# Designing a minibinder against a rubrerythrin diiron-binding domain

The target is a rubrerythrin diiron-binding domain-containing protein from unclassified candidate division Zixibacteria.

Target sequence: MKDKHLTSLEALEIAIRSEIDAQSLYEELGQRTASPVVRGRFKQLLNEEKQHQTILEEMHNRYFPGTQIKLPPSVLPVSFSTKEKRINKSVVDVLDLAIEEERRSREFYLDAAEQTPEPSGKRMFRFLADMEYSHQMRLQAEVELCKKYPAYFCEGQEPWKPEQTMRKK

Starting binder sequence: NDMTLEEMQMKVVVQYASLLYKIAKEKGEDSAKAVLDFFDNSEAFNDFMSKAKEIIEKRGLDNLTDEQAKEIVAEIL

Every structure and effect on binding described here comes from computation, not experiment.

## Helices 1 and 2 of the binder

The first variant combines Y21M in helix 1 with V35I in helix 2. Neither original residue touches the target consistently. The pair is predicted to leave a much stronger binder, which becomes the parent sequence.

The pose shifts: I35 nestles against the target's I55, M124 and F127, while M21 grazes I55 and F127. Binder residues M10, A32 and K33 also gain contacts, with target R126, I55 and E58 respectively. Better coverage of a hydrophobic patch probably helps, though neither change can be credited alone.

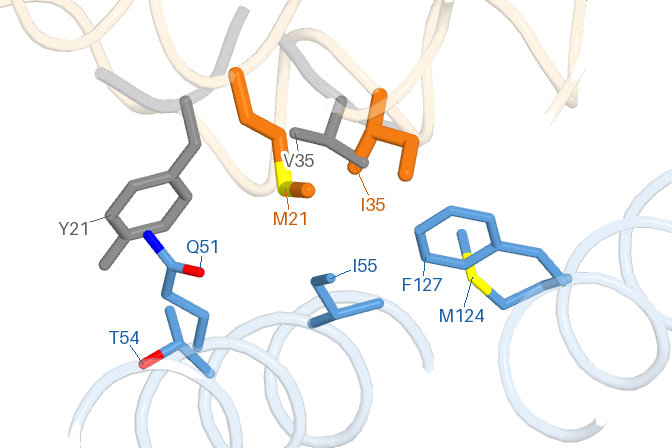
Y21M and V35I near target I55, M124 and F127, with old side chains gray, new ones orange and target residues blue. Each close-up shows one of several predicted models, with close polar atoms joined by dashes; the description keeps to bonds found in a majority of the models.

Next, M10L replaces the methionine lying against target R126. There is reason to expect that this makes binding much weaker. L10 only brushes R126, although binder M21 settles onto target I55. Leucine is also hydrophobic, but its shorter, branched side chain may be unable to follow the arginine as methionine does.

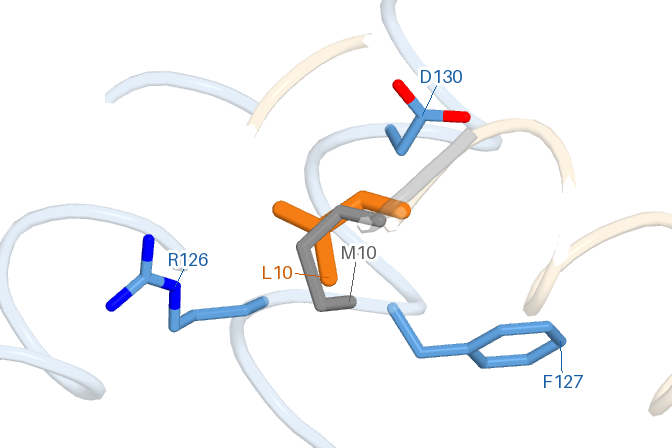
M10L beside target R126, F127 and D130.

M21F alters the residue that lightly touches target I55 and F127. This variant should bind far less tightly than the parent sequence. No reliable pose emerges, so there are no contacts to interpret. A rigid ring may fit poorly where flexible methionine can adapt.

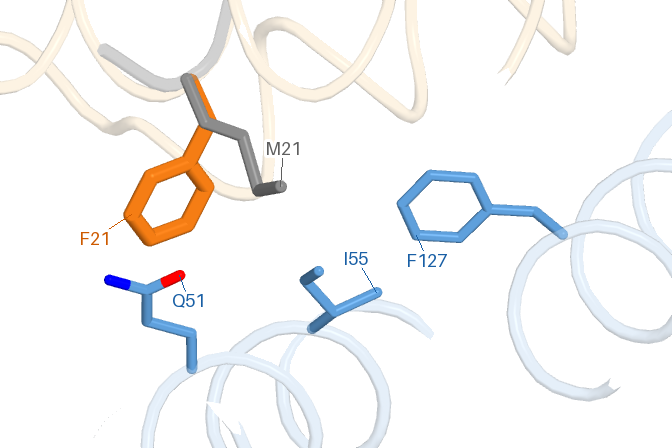
M21F with target Q51, I55 and F127.

M10F and A17R together replace residues resting on target R126 and F127, respectively. In simulations, this variant binds much less favorably than the parent sequence.

F10 reaches target R126, F127 and D130, and R17 hydrogen-bonds to target Q51 while still touching F127. However, the pose shifts: binder I35 loses target M124 and F127, and binder K33 loses target E58. The added bulk on helix 1 may pry helix 2 away, so new contacts come at the expense of existing ones.

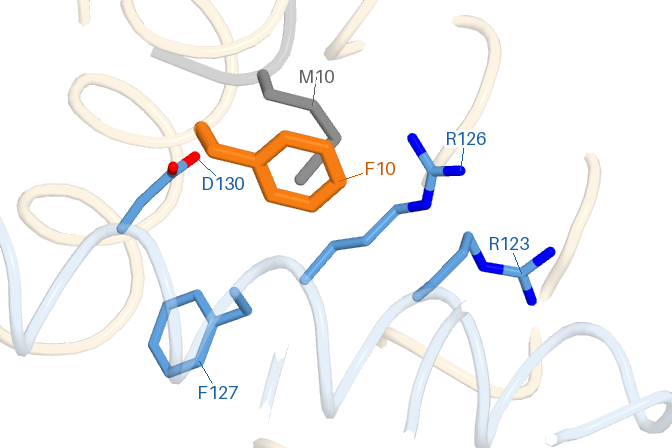
M10F, from the M10F/A17R variant, near target R123, R126, F127 and D130.

Another variant pairs M10L, at the contact with target R126, and M21F, at the edge of target I55 and F127. If we introduce both, the prediction is much looser binding. The complex has no dependable pose. Each change is unfavorable alone, and neither appears to compensate for the other.

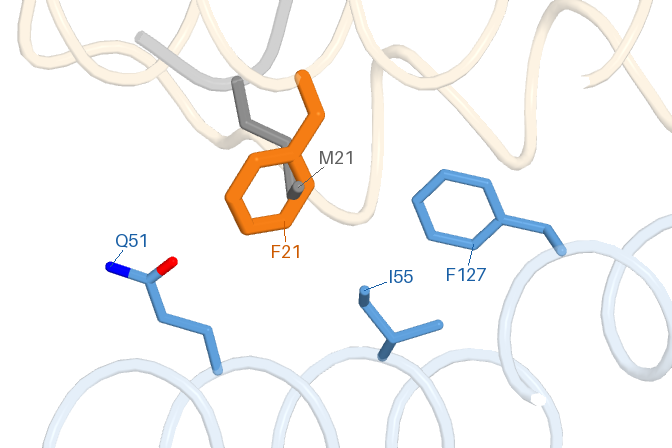
M21F, from the M10L/M21F variant, with target Q51, I55 and F127.

## Polar positions on helix 1

S18E puts a charge in place of a serine that has no consistent target contact. The change is predicted to reduce affinity. The binder adopts a different pose, in which E18 forms a salt bridge with target K148 and both hydrogen-bonds to and leans on target Y149. These interactions look attractive, but presumably do not make up for leaving the earlier arrangement.

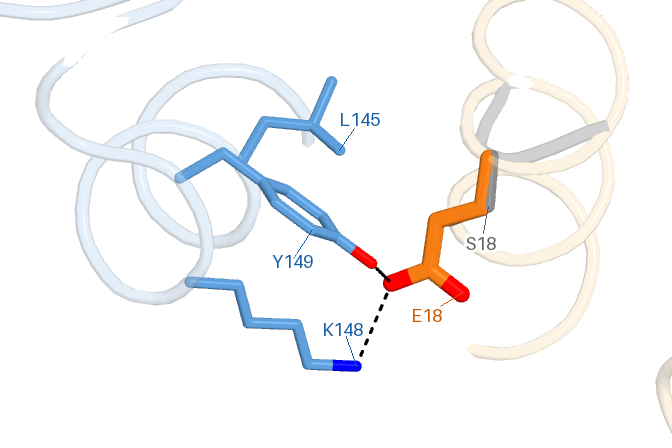
S18E near target L145, K148 and Y149, with the old binder superimposed on the new pose.

E6Q removes the charge from a glutamate that lies against target R126 and forms a salt bridge with it. This leaves a much weaker binder in the model. Q6 makes no lasting contact, the pose shifts, and binder D40 loses a hydrogen bond to target Y63. Glutamine is close to glutamate in shape, so the negative charge is probably what matters.

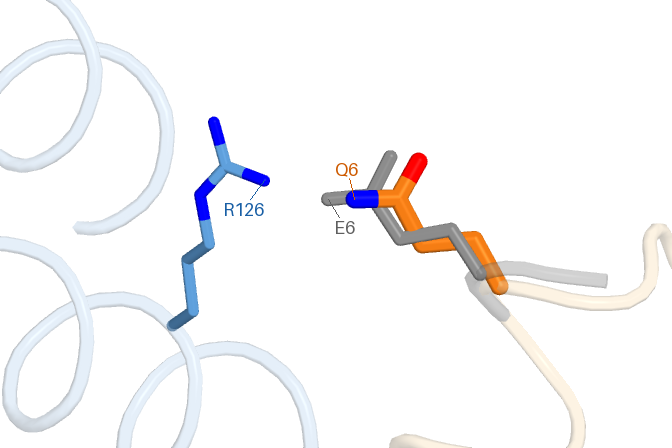
E6Q beside target R126.

## Helix 1 opposite target F127 and D130

V14A trims a valine that sits against target F127 and D130. We can expect binding to be about as strong as before, and the parent sequence is retained. A14 touches both residues, and binder M21 rests more fully on target I55. Valine's extra methyl groups apparently contribute little.

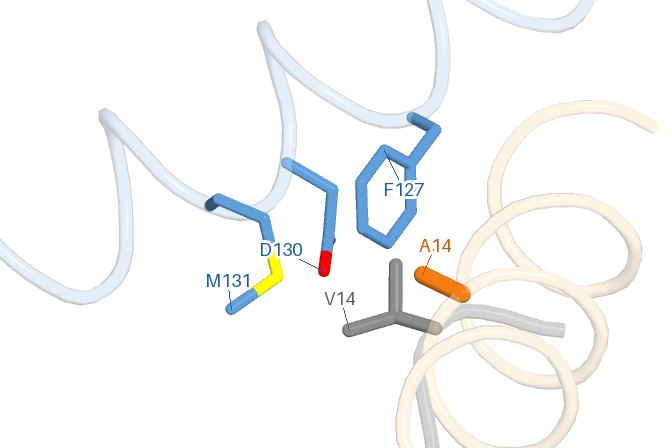
V14A facing target F127, D130 and M131.

V14D places an acid at the same contact with target F127 and D130. This variant should bind more tightly than the parent sequence, and it becomes the new parent.

D14 keeps both contacts and adds target M131, while binder M21 closes onto target F127. The improved fit may outweigh the expected repulsion from nearby target D130, but the contacts do not explain why an acid suits this spot.

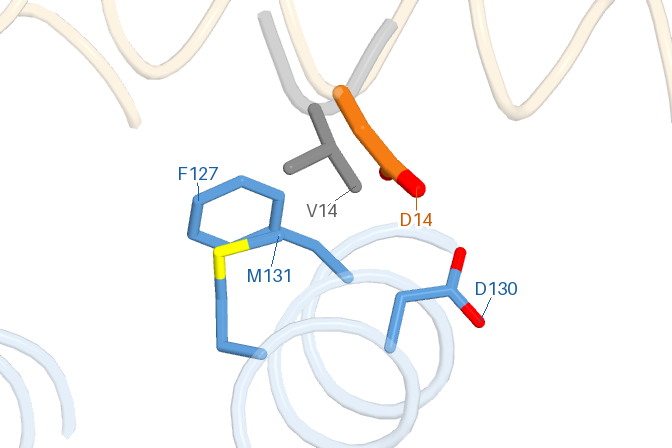
V14D facing target F127, D130 and M131.

## The face around target R123

The next variant combines S18E and F39L. Binder S18 now skims target F127 and M131. F39, in helix 2, lies against target R123, M124 and F127, and makes a backbone hydrogen bond to R123. In simulations, the pair binds far less favorably than the parent sequence.

The pose shifts, with E18 forming a salt bridge to target K148 and the L39 backbone hydrogen-bonding to target R138. Binder D14 loses target F127 and D130, and binder M21 also loses F127. As before, glutamate at position 18 accompanies a move toward K148, apparently at a cost.

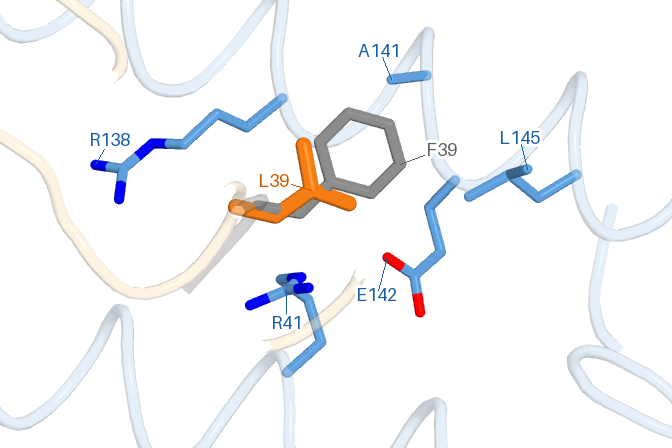
F39L, from the S18E/F39L variant, near target R138, A141, E142 and L145, with the old binder superimposed on the new pose.

F39L alone replaces just the ring that spans target R123, M124 and F127. If we introduce it, the model shows much looser binding. L39 keeps the backbone hydrogen bond and still touches R123 and M124, but no longer reaches F127. That narrow difference suggests that the aromatic contact with F127 is especially valuable.

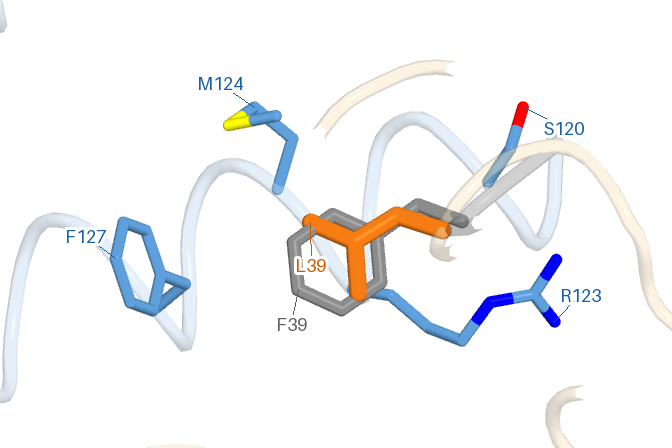
F39L among target S120, R123, M124 and F127.

## Helix 3 and partner positions on helices 1 and 2

K33R changes a helix 2 lysine resting on target E58, while F45L changes a helix 3 phenylalanine resting on target R123. Together they are predicted to reduce affinity sharply. No trustworthy pose is found, so the cause is unclear. Preserving charge at one position and hydrophobicity at the other is apparently not enough.

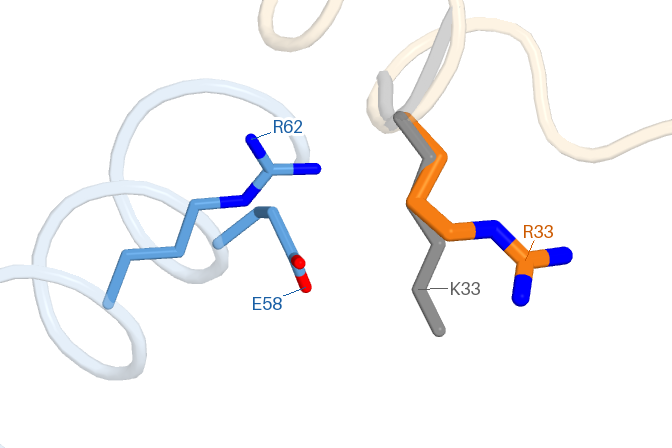
K33R, from the K33R/F45L variant, near target E58 and R62.

D14L and F45Y replace the aspartate touching target F127, D130 and M131 and the ring on target R123. The pair leaves a weaker binder, as modelled. Y45 still meets R123, and L14 keeps F127 and D130 but loses M131. The like-charge pairing is gone without a net benefit, although the cost could come from either the lost contact or tyrosine's added hydroxyl.

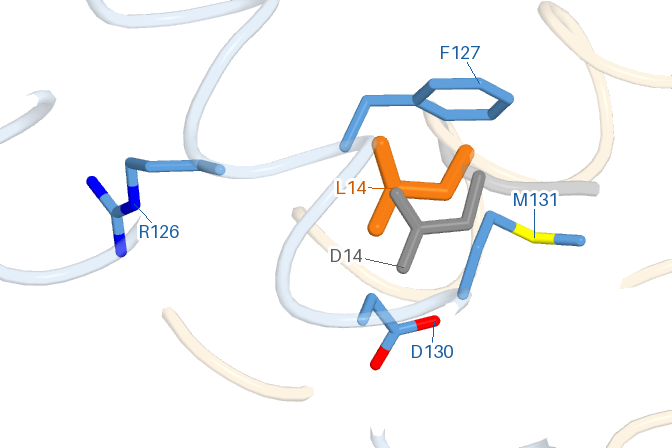
D14L, from the D14L/F45Y variant, near target R126, F127, D130 and M131.

A17Y and A32T alter two alanines: binder A17 touches target F127, and binder A32 sits against target T54, I55 and E58. There is reason to expect that the combination makes binding much weaker. The model cannot place this binder with confidence. Alanine lets helices approach closely, so either larger side chain could crowd the interface.

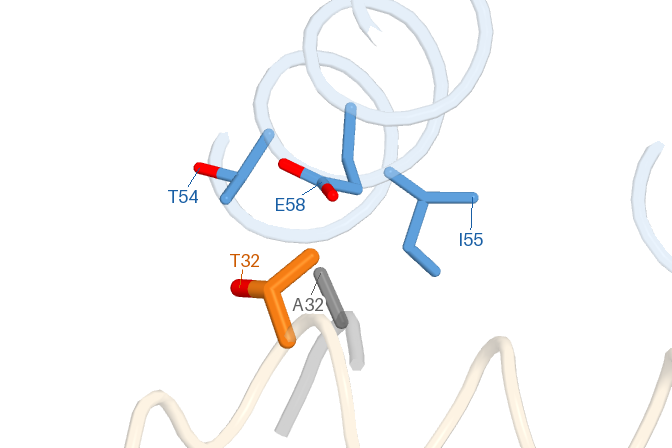
A32T, from the A17Y/A32T variant, against target T54, I55 and E58.

D14E lengthens the acid at target F127, D130 and M131, and F45I replaces the ring on target R123. This variant should bind much less tightly than the parent sequence.

E14 keeps F127 and D130, with its charge still near D130, but loses M131. I45 still touches R123. The longer acid may fit less well, or isoleucine may lack the flat face that suits arginine; this variant cannot separate the two.

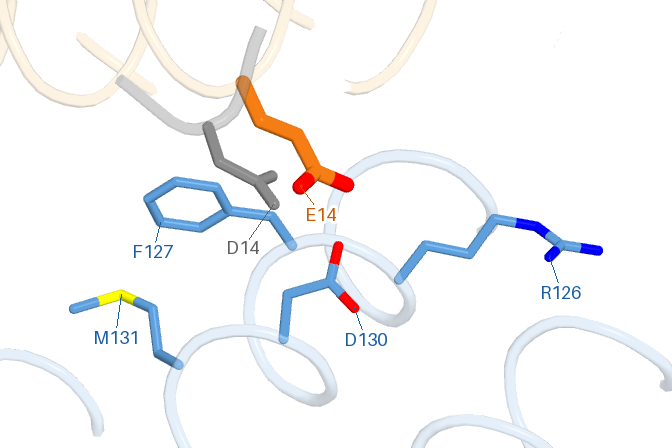
D14E, from the D14E/F45I variant, near target R126, F127, D130 and M131.

## The complete interface

The best design carries V14D, Y21M and V35I. It has a confidently modelled interface and is predicted to bind far better than the starting binder.

Final binder sequence: NDMTLEEMQMKVVDQYASLLMKIAKEKGEDSAKAILDFFDNSEAFNDFMSKAKEIIEKRGLDNLTDEQAKEIVAEIL

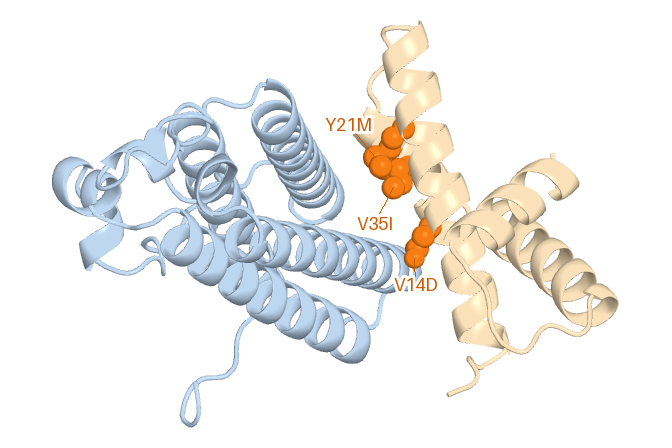
The final complex, with the target pale blue, the binder pale orange and side chains that differ from the start as orange spheres.

The predictions favor a binder that covers the target's hydrophobic I55, M124 and F127. Binder M21, I35 and F39 do this, with flexible methionine preferred to an aromatic ring at 21, and phenylalanine preferred to leucine at 39. Aspartate is the best residue tried at binder position 14, where it also reaches target M131. Small residues appear to suit binder positions 17 and 32, though these were only changed in pairs.

Around this patch, target arginines supply further anchors. R126 favors methionine at binder position 10 and an acid at 6, although the E6 salt bridge is not a steady feature of the final model. Target R123 meets binder F39 and F45 and hydrogen-bonds to binder S42. Target R62 forms salt bridges with binder D37 and D40, while binder L36 lies against target E58, M59, R62 and M124; those three binder positions were never varied.

The predictions argue against neutralizing binder E6, placing glutamate at 18, or adding bulk that displaces helix 2. Above all, they favor keeping the binder seated on target F127 over gaining polar contacts elsewhere.